The target is an S-protein homolog from Phtheirospermum japonicum.

Target sequence: MCYTNTMLRSSLQFLIISTILLQATSLEENRFCITRKFNVRVVDNIQPPGSAPLTLHCRSGDTDKGTHTLTTGQEFRFDFCIGLKTLFFCNVEWTGKTAGFQVFNVKWKTENYCKQDTCYWEARSDGIYHSEESSSASVTKICNWG

Starting minibinder: QFQLPPPEAEIIRERVRQAAGALMAEMMQAGRPTPAQYDLFRRLVDVELDGTDEEYVAADREAQ

Modelled complex:
Amino acid sequence: MCYTNTMLRSSLQFLIISTILLQATSLEENRFCITRKFNVRVVDNIQPPGSAPLTLHCRSGDTDKGTHTLTTGQEFRFDFCIGLKTLFFCNVEWTGKTAGFQVFNVKWKTENYCKQDTCYWEARSDGIYHSEESSSASVTKICNWG
Amino acid sequence: QFQLPPPEAEIIRERVRQAAGALMAEMMQAGRPTPAQYDLFRRLVDVELDGTDEEYVAADREAQ
């Protein structure tokens, strides 16, 4: 479920940056779903506060949630209506280390991964964690930093 | 019943995992993934979820 960032192995991109979502006039007024609505939370729980920031990029085949920078205690959340092929995946980077992982797959038994329609993931200094209870109190490591 | 010997199965599983990671990186880098990239990635991750050895061999071949 976790993947190393093979892009760093095959071609080094340095900085450039900043994918500025500069002028995305995105408007999400009505979140009405004919199907079910799910929520993903990705939390920076890297201790202590003041640790280096976490860079996070999530997308699906047709939706890009953009690149975000988090510090300890911050989170990125998004919701979506599920479809027959819904799959969201994220890449995170911290201190030059990376991890890639799925954050939602419609083929999962969602009660095992997403309680109350919320799929919870958090970064710690030693890896990426998932919670079946959608909280930091009950987490299982899914991978180490790569 | 089709099963691979443990050493061969491990090699194929690792190749499938690496292919899934490479596709994830490509899809993050490109502006918009193609339907073919996305569908292949979904098949690779589904095989990793609960694939049989036969499914692993087929996924590995497709990813080449």

Every structure and outcome here was computed, and none was measured.

The first trial, A25D, came out far behind the starting design in the prediction. Ala25, in the binder's first helix, had only grazed the target's Met7, and with aspartate there the complex could not be modelled with confidence. A negative charge may be unwelcome beside that nonpolar side chain, and aspartate is also a poorer helix former than alanine.

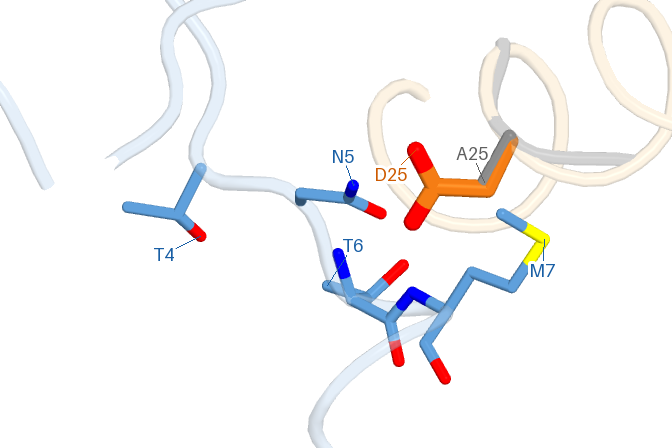
A25D overlaid on the earlier pose near the target's Thr6 and Met7, with the old side chain gray, the new one orange and target residues blue. These views use one predicted model apiece and draw its polar contacts as dashes; the discussion ignores those that don't recur across predictions.

G21T underperformed the starting design in silico by a wide margin. Gly21, one helical turn earlier, had made slight contact with the target's Tyr3, and the variant gave no reliable pose. Threonine branches right next to the backbone, a shape that may have suited neither the helix nor the space available.

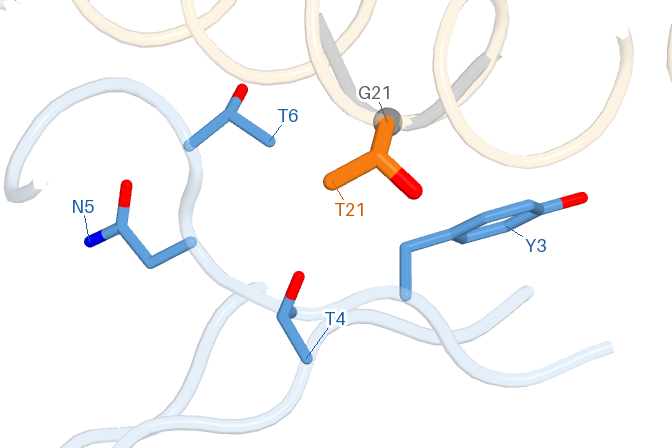
G21T overlaid on the earlier pose near the target's Tyr3 and Thr4.

F41V was predicted to be strongly deleterious. From the binder's second helix, Phe41 had rested against Leu87 and Phe89 on a target strand. Valine left the binding mode uncertain, probably because it is too short to cover this hydrophobic patch as an aromatic ring does.

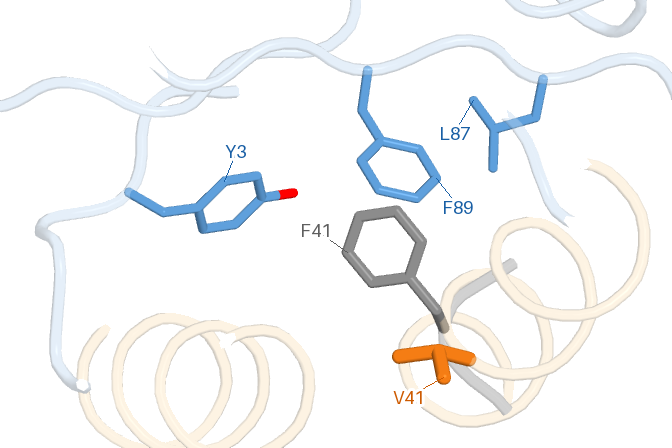
F41V overlaid on the earlier pose beside the target's Leu87 and Phe89.

With P33W, the prediction fell far behind the starting design. Pro33 lay in the loop between the binder's helices, against the target's Arg59. No trustworthy pose emerged with tryptophan, which may have been too bulky or may have cost the loop the shape that proline imposed.

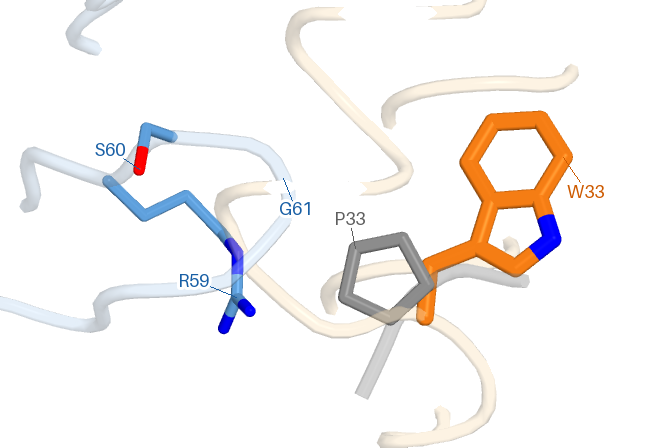
P33W overlaid on the earlier pose near the target's Arg59, Ser60 and Gly61.

G21N came out ahead in the prediction. Where glycine had merely brushed the target's Tyr3, asparagine packed against Cys2 and Tyr3 and formed a hydrogen bond to the Cys2 backbone. Its amide, carried on an unbranched first carbon, seems well suited to reaching the exposed backbone of this target loop.

Nearby contacts shifted too. The binder's Ala25 met Tyr3, and its Ala20 and Val45 met Met1, while Arg17 and Ala20 left Tyr3 and Met28 left Cys90. The G21N variant became the current lead.

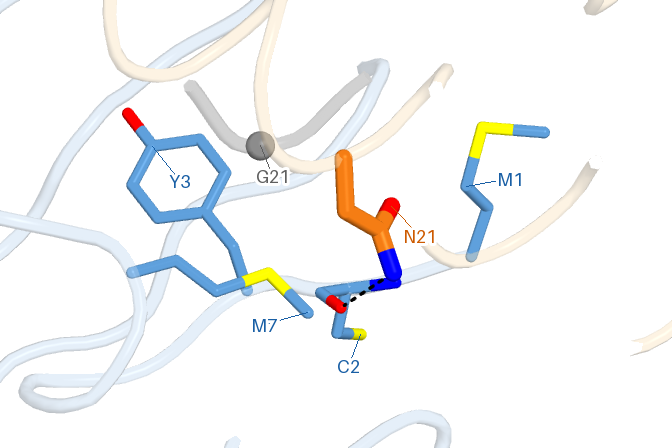
G21N with the target's Met1, Cys2, Tyr3 and Met7.

R32I, made on that background, was predicted to be highly deleterious. Arg32, in the binder's loop, had only skimmed the target's Arg59, yet the isoleucine variant could not be placed confidently. So faint a contact does not explain the result.

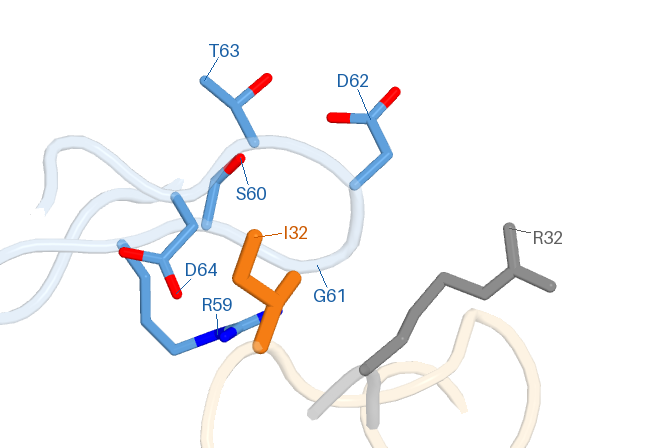
R32I overlaid on the earlier pose near the target's Arg59, Asp62 and Asp64.

In silico, R42Y badly underperformed the current lead. Arg42, on the binder's second helix, had packed against the target's Leu87 and hydrogen-bonded to Asn105 and the Lys85 backbone. Tyrosine lay against Lys85, Leu87 and Lys107 but made neither bond, although the backbone of the binder's Met27 gained one to the target's Arg59. The large, rigid ring may have fitted this spot poorly.

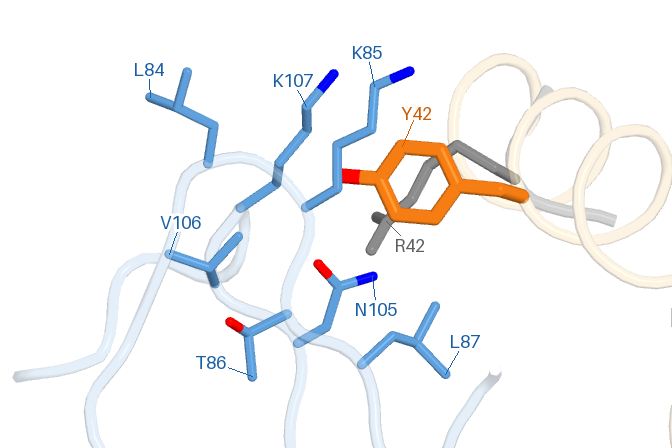
R42Y among the target's Lys85, Leu87, Asn105 and Lys107.

L49F was predicted to be neutral. Leu49, further along the second helix, had touched the target's Lys107 and Trp108, and phenylalanine kept both contacts while reaching Glu111. The salt bridge to Lys107 passed from the binder's Asp46 to its Asp50, and Arg42 exchanged its hydrogen bond to Lys85 for simple packing. These gains and losses apparently cancelled, and the replacement was not kept.

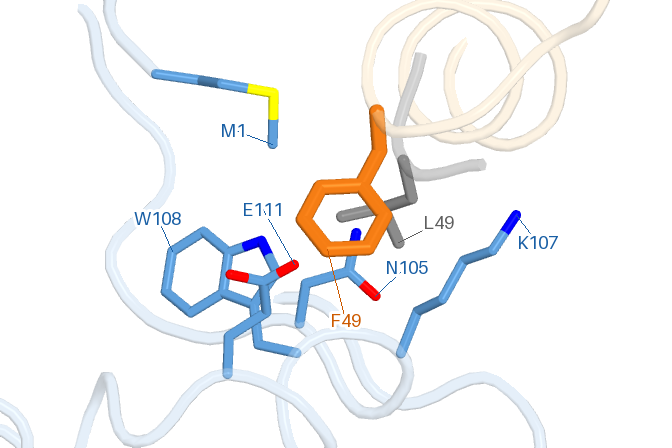
L49F beside the target's Lys107, Trp108 and Glu111.

M24V landed far behind the current lead in the prediction. From the first helix, Met24 had reached into an aromatic cluster formed by the target's Tyr3, Phe89 and Phe101. Valine yielded no dependable pose. It is also hydrophobic, so what it lacked was probably the length and flexibility that let methionine settle among the rings.

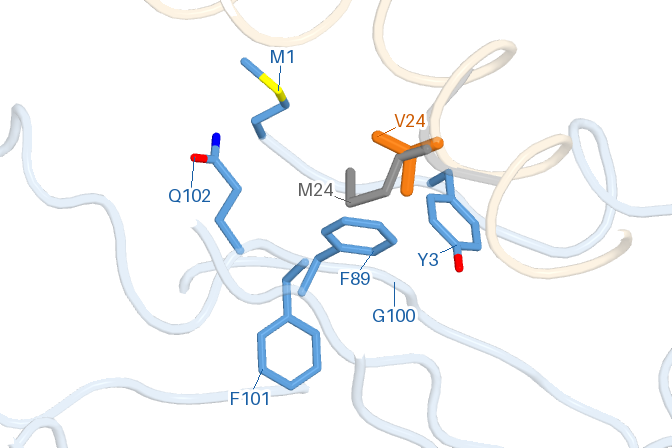
M24V overlaid on the earlier pose among the target's Tyr3, Phe89 and Phe101.

F41Y outperformed the current lead in silico. Tyrosine preserved the ring's packing against the target's Leu87 and Phe89, and added a hydrogen bond to Gln102. That apparently outweighed the loss of contacts from the binder's Ala20 and Val45 to Met1, and of Arg42's bond to the Lys85 backbone. Set beside F41V, this suggests that the position needs a ring and can use a polar tip. The current lead now carried G21N+F41Y.

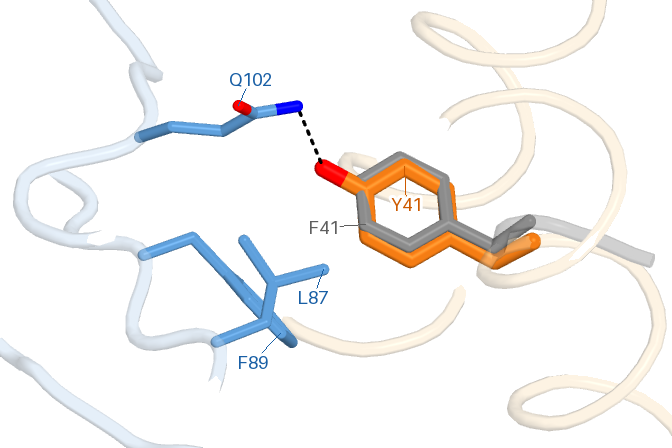
F41Y with the target's Leu87, Phe89 and Gln102.

R42L was predicted to be beneficial. In the current lead, Arg42 had packed against the target's Leu87 and Lys107 and hydrogen-bonded to Asn105, but its positive charge sat close to that of Lys107. Leucine gave up the bond, removed the like-charge pairing and nestled against Lys85 and Leu87.

Relief of repulsion cannot be the whole explanation, since tyrosine had also removed the charge, though on an earlier background. Leucine's more compact shape probably mattered too. The current lead became G21N+F41Y+R42L.

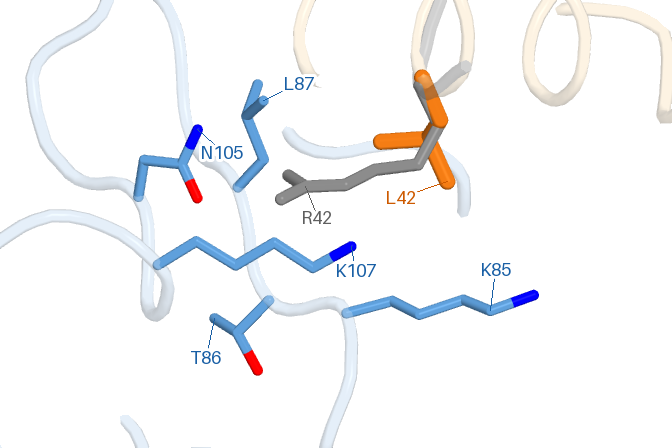
R42L among the target's Lys85, Leu87, Asn105 and Lys107.

Tried on this background, R32I came out behind in the prediction, though less severely than before. Isoleucine grazed the target's Arg59 just as arginine had, and the binder's Leu49 gained a contact with Lys107. The contacts again offer no explanation, but a hydrophobic, branched residue may simply suit this loop poorly.

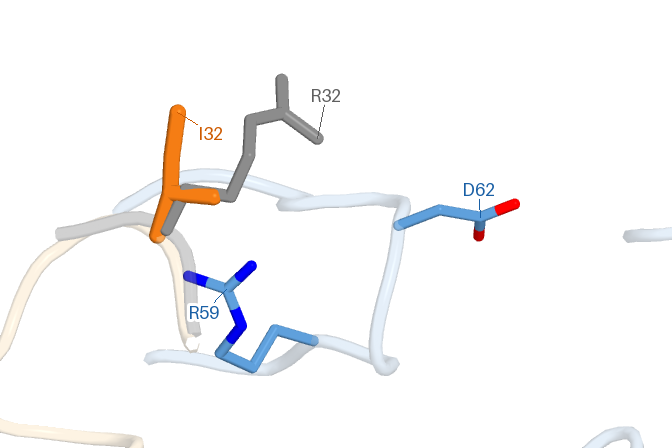
R32I near the target's Arg59 and Asp62.

P33E underperformed the current lead heavily in silico. Pro33 had still been resting against the target's Arg59, and although glutamate could in principle pair with that arginine, no confident model resulted. With two such different replacements faring alike, proline's hold on the loop's shape looks like the common factor.

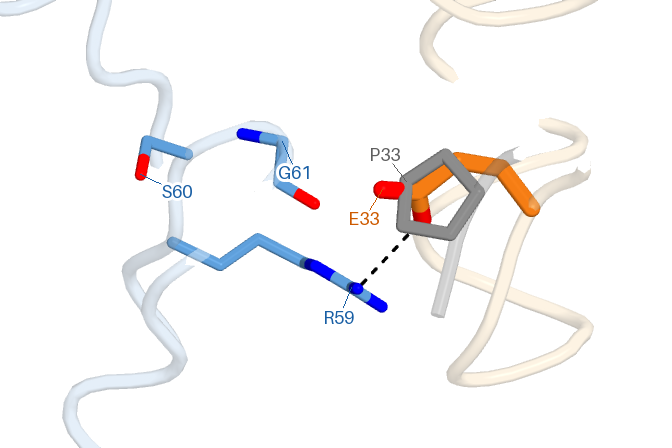
P33E near the target's Arg59, Ser60 and Gly61.

The prediction for D46L was sharply deleterious. Asp46, on the binder's second helix, had packed against the target's Lys107 and formed a salt bridge with it. Leucine cannot supply that opposite charge, which may be why the pose became unreliable. The side chain that suited position 42 did not suit the next turn of the helix.

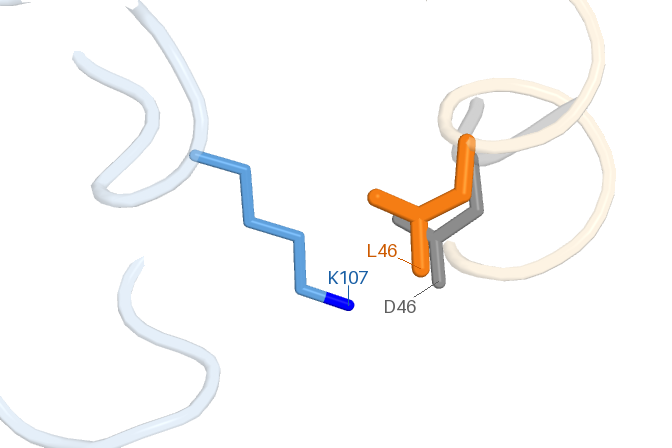
D46L overlaid on the earlier pose beside the target's Lys107.

A25K came out about level with the current lead in the prediction. Lysine packed against the target's Tyr3 as alanine had, and formed no new interaction. The position evidently had room for a long, flexible side chain but gained nothing from it, so alanine stayed.

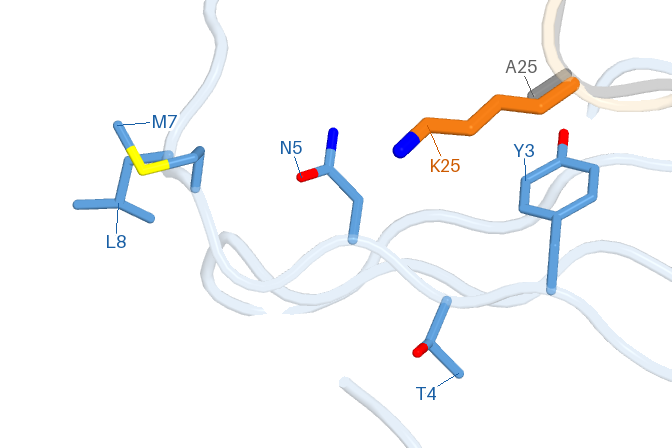
A25K near the target's Tyr3, Met7 and Leu8.

A25D, repeated on the current lead, was again predicted to be strongly deleterious. The binder's Ala25 now lay against the target's Tyr3, and aspartate once more left the complex without a credible pose. Because lysine was tolerated, neither size nor charge in general accounts for this. A negative group held close to the backbone, or a weakened helix, is the likelier cause.

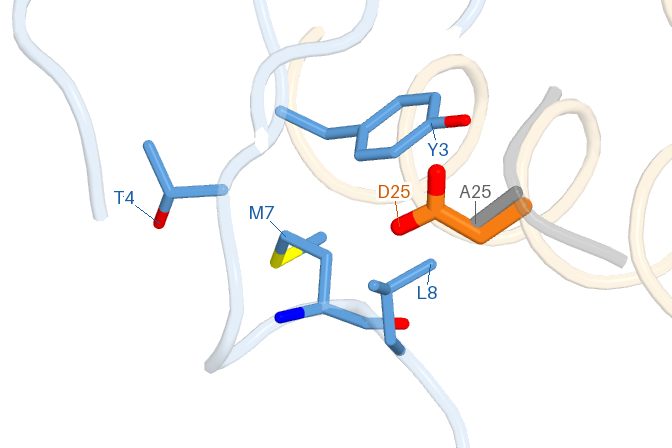
A25D overlaid on the earlier pose near the target's Tyr3, Met7 and Leu8.

The best design overall was G21N+F41Y+R42L, which came out far ahead of the start in the prediction and had a confidently modelled interface.

Final sequence: QFQLPPPEAEIIRERVRQAANALMAEMMQAGRPTPAQYDLYLRLVDVELDGTDEEYVAADREAQ

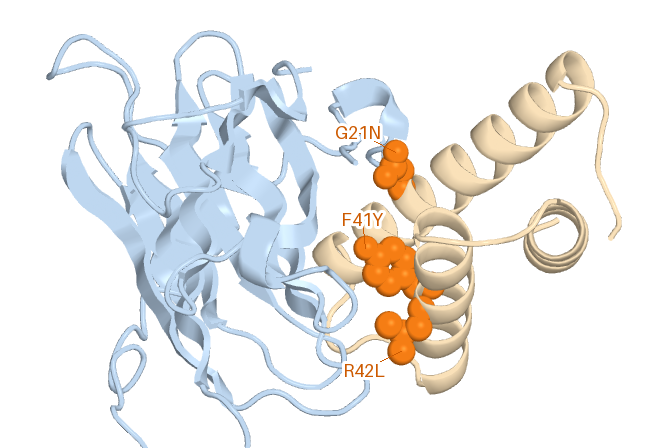
The whole final complex, with the target pale blue, the binder pale orange and the side chains that differ from the start as orange spheres.

Against this target, the predictions favor a hydrophobic centre built around its Tyr3, Leu87 and Phe89. The binder covers it with a long, flexible side chain at Met24, an aromatic ring at Tyr41 and a compact aliphatic group at Leu42. Its Met27 and Met28 also pack against Phe89, though neither was varied. Around that centre, the models favor well-placed polar partners: the Asn21 amide for the target's Cys2 backbone, the Tyr41 hydroxyl for Gln102, and the negative charge of Asp46 for Lys107.

The predictions also favor keeping Arg32 and Pro33 in the binder's loop beside the target's Arg59. They argue against short, branched side chains at binder positions 21, 24 and 41, aspartate at 25, tyrosine at 42 and leucine at 46. Extra bulk, as lysine at 25 or phenylalanine at 49, was tolerated but brought no predicted benefit.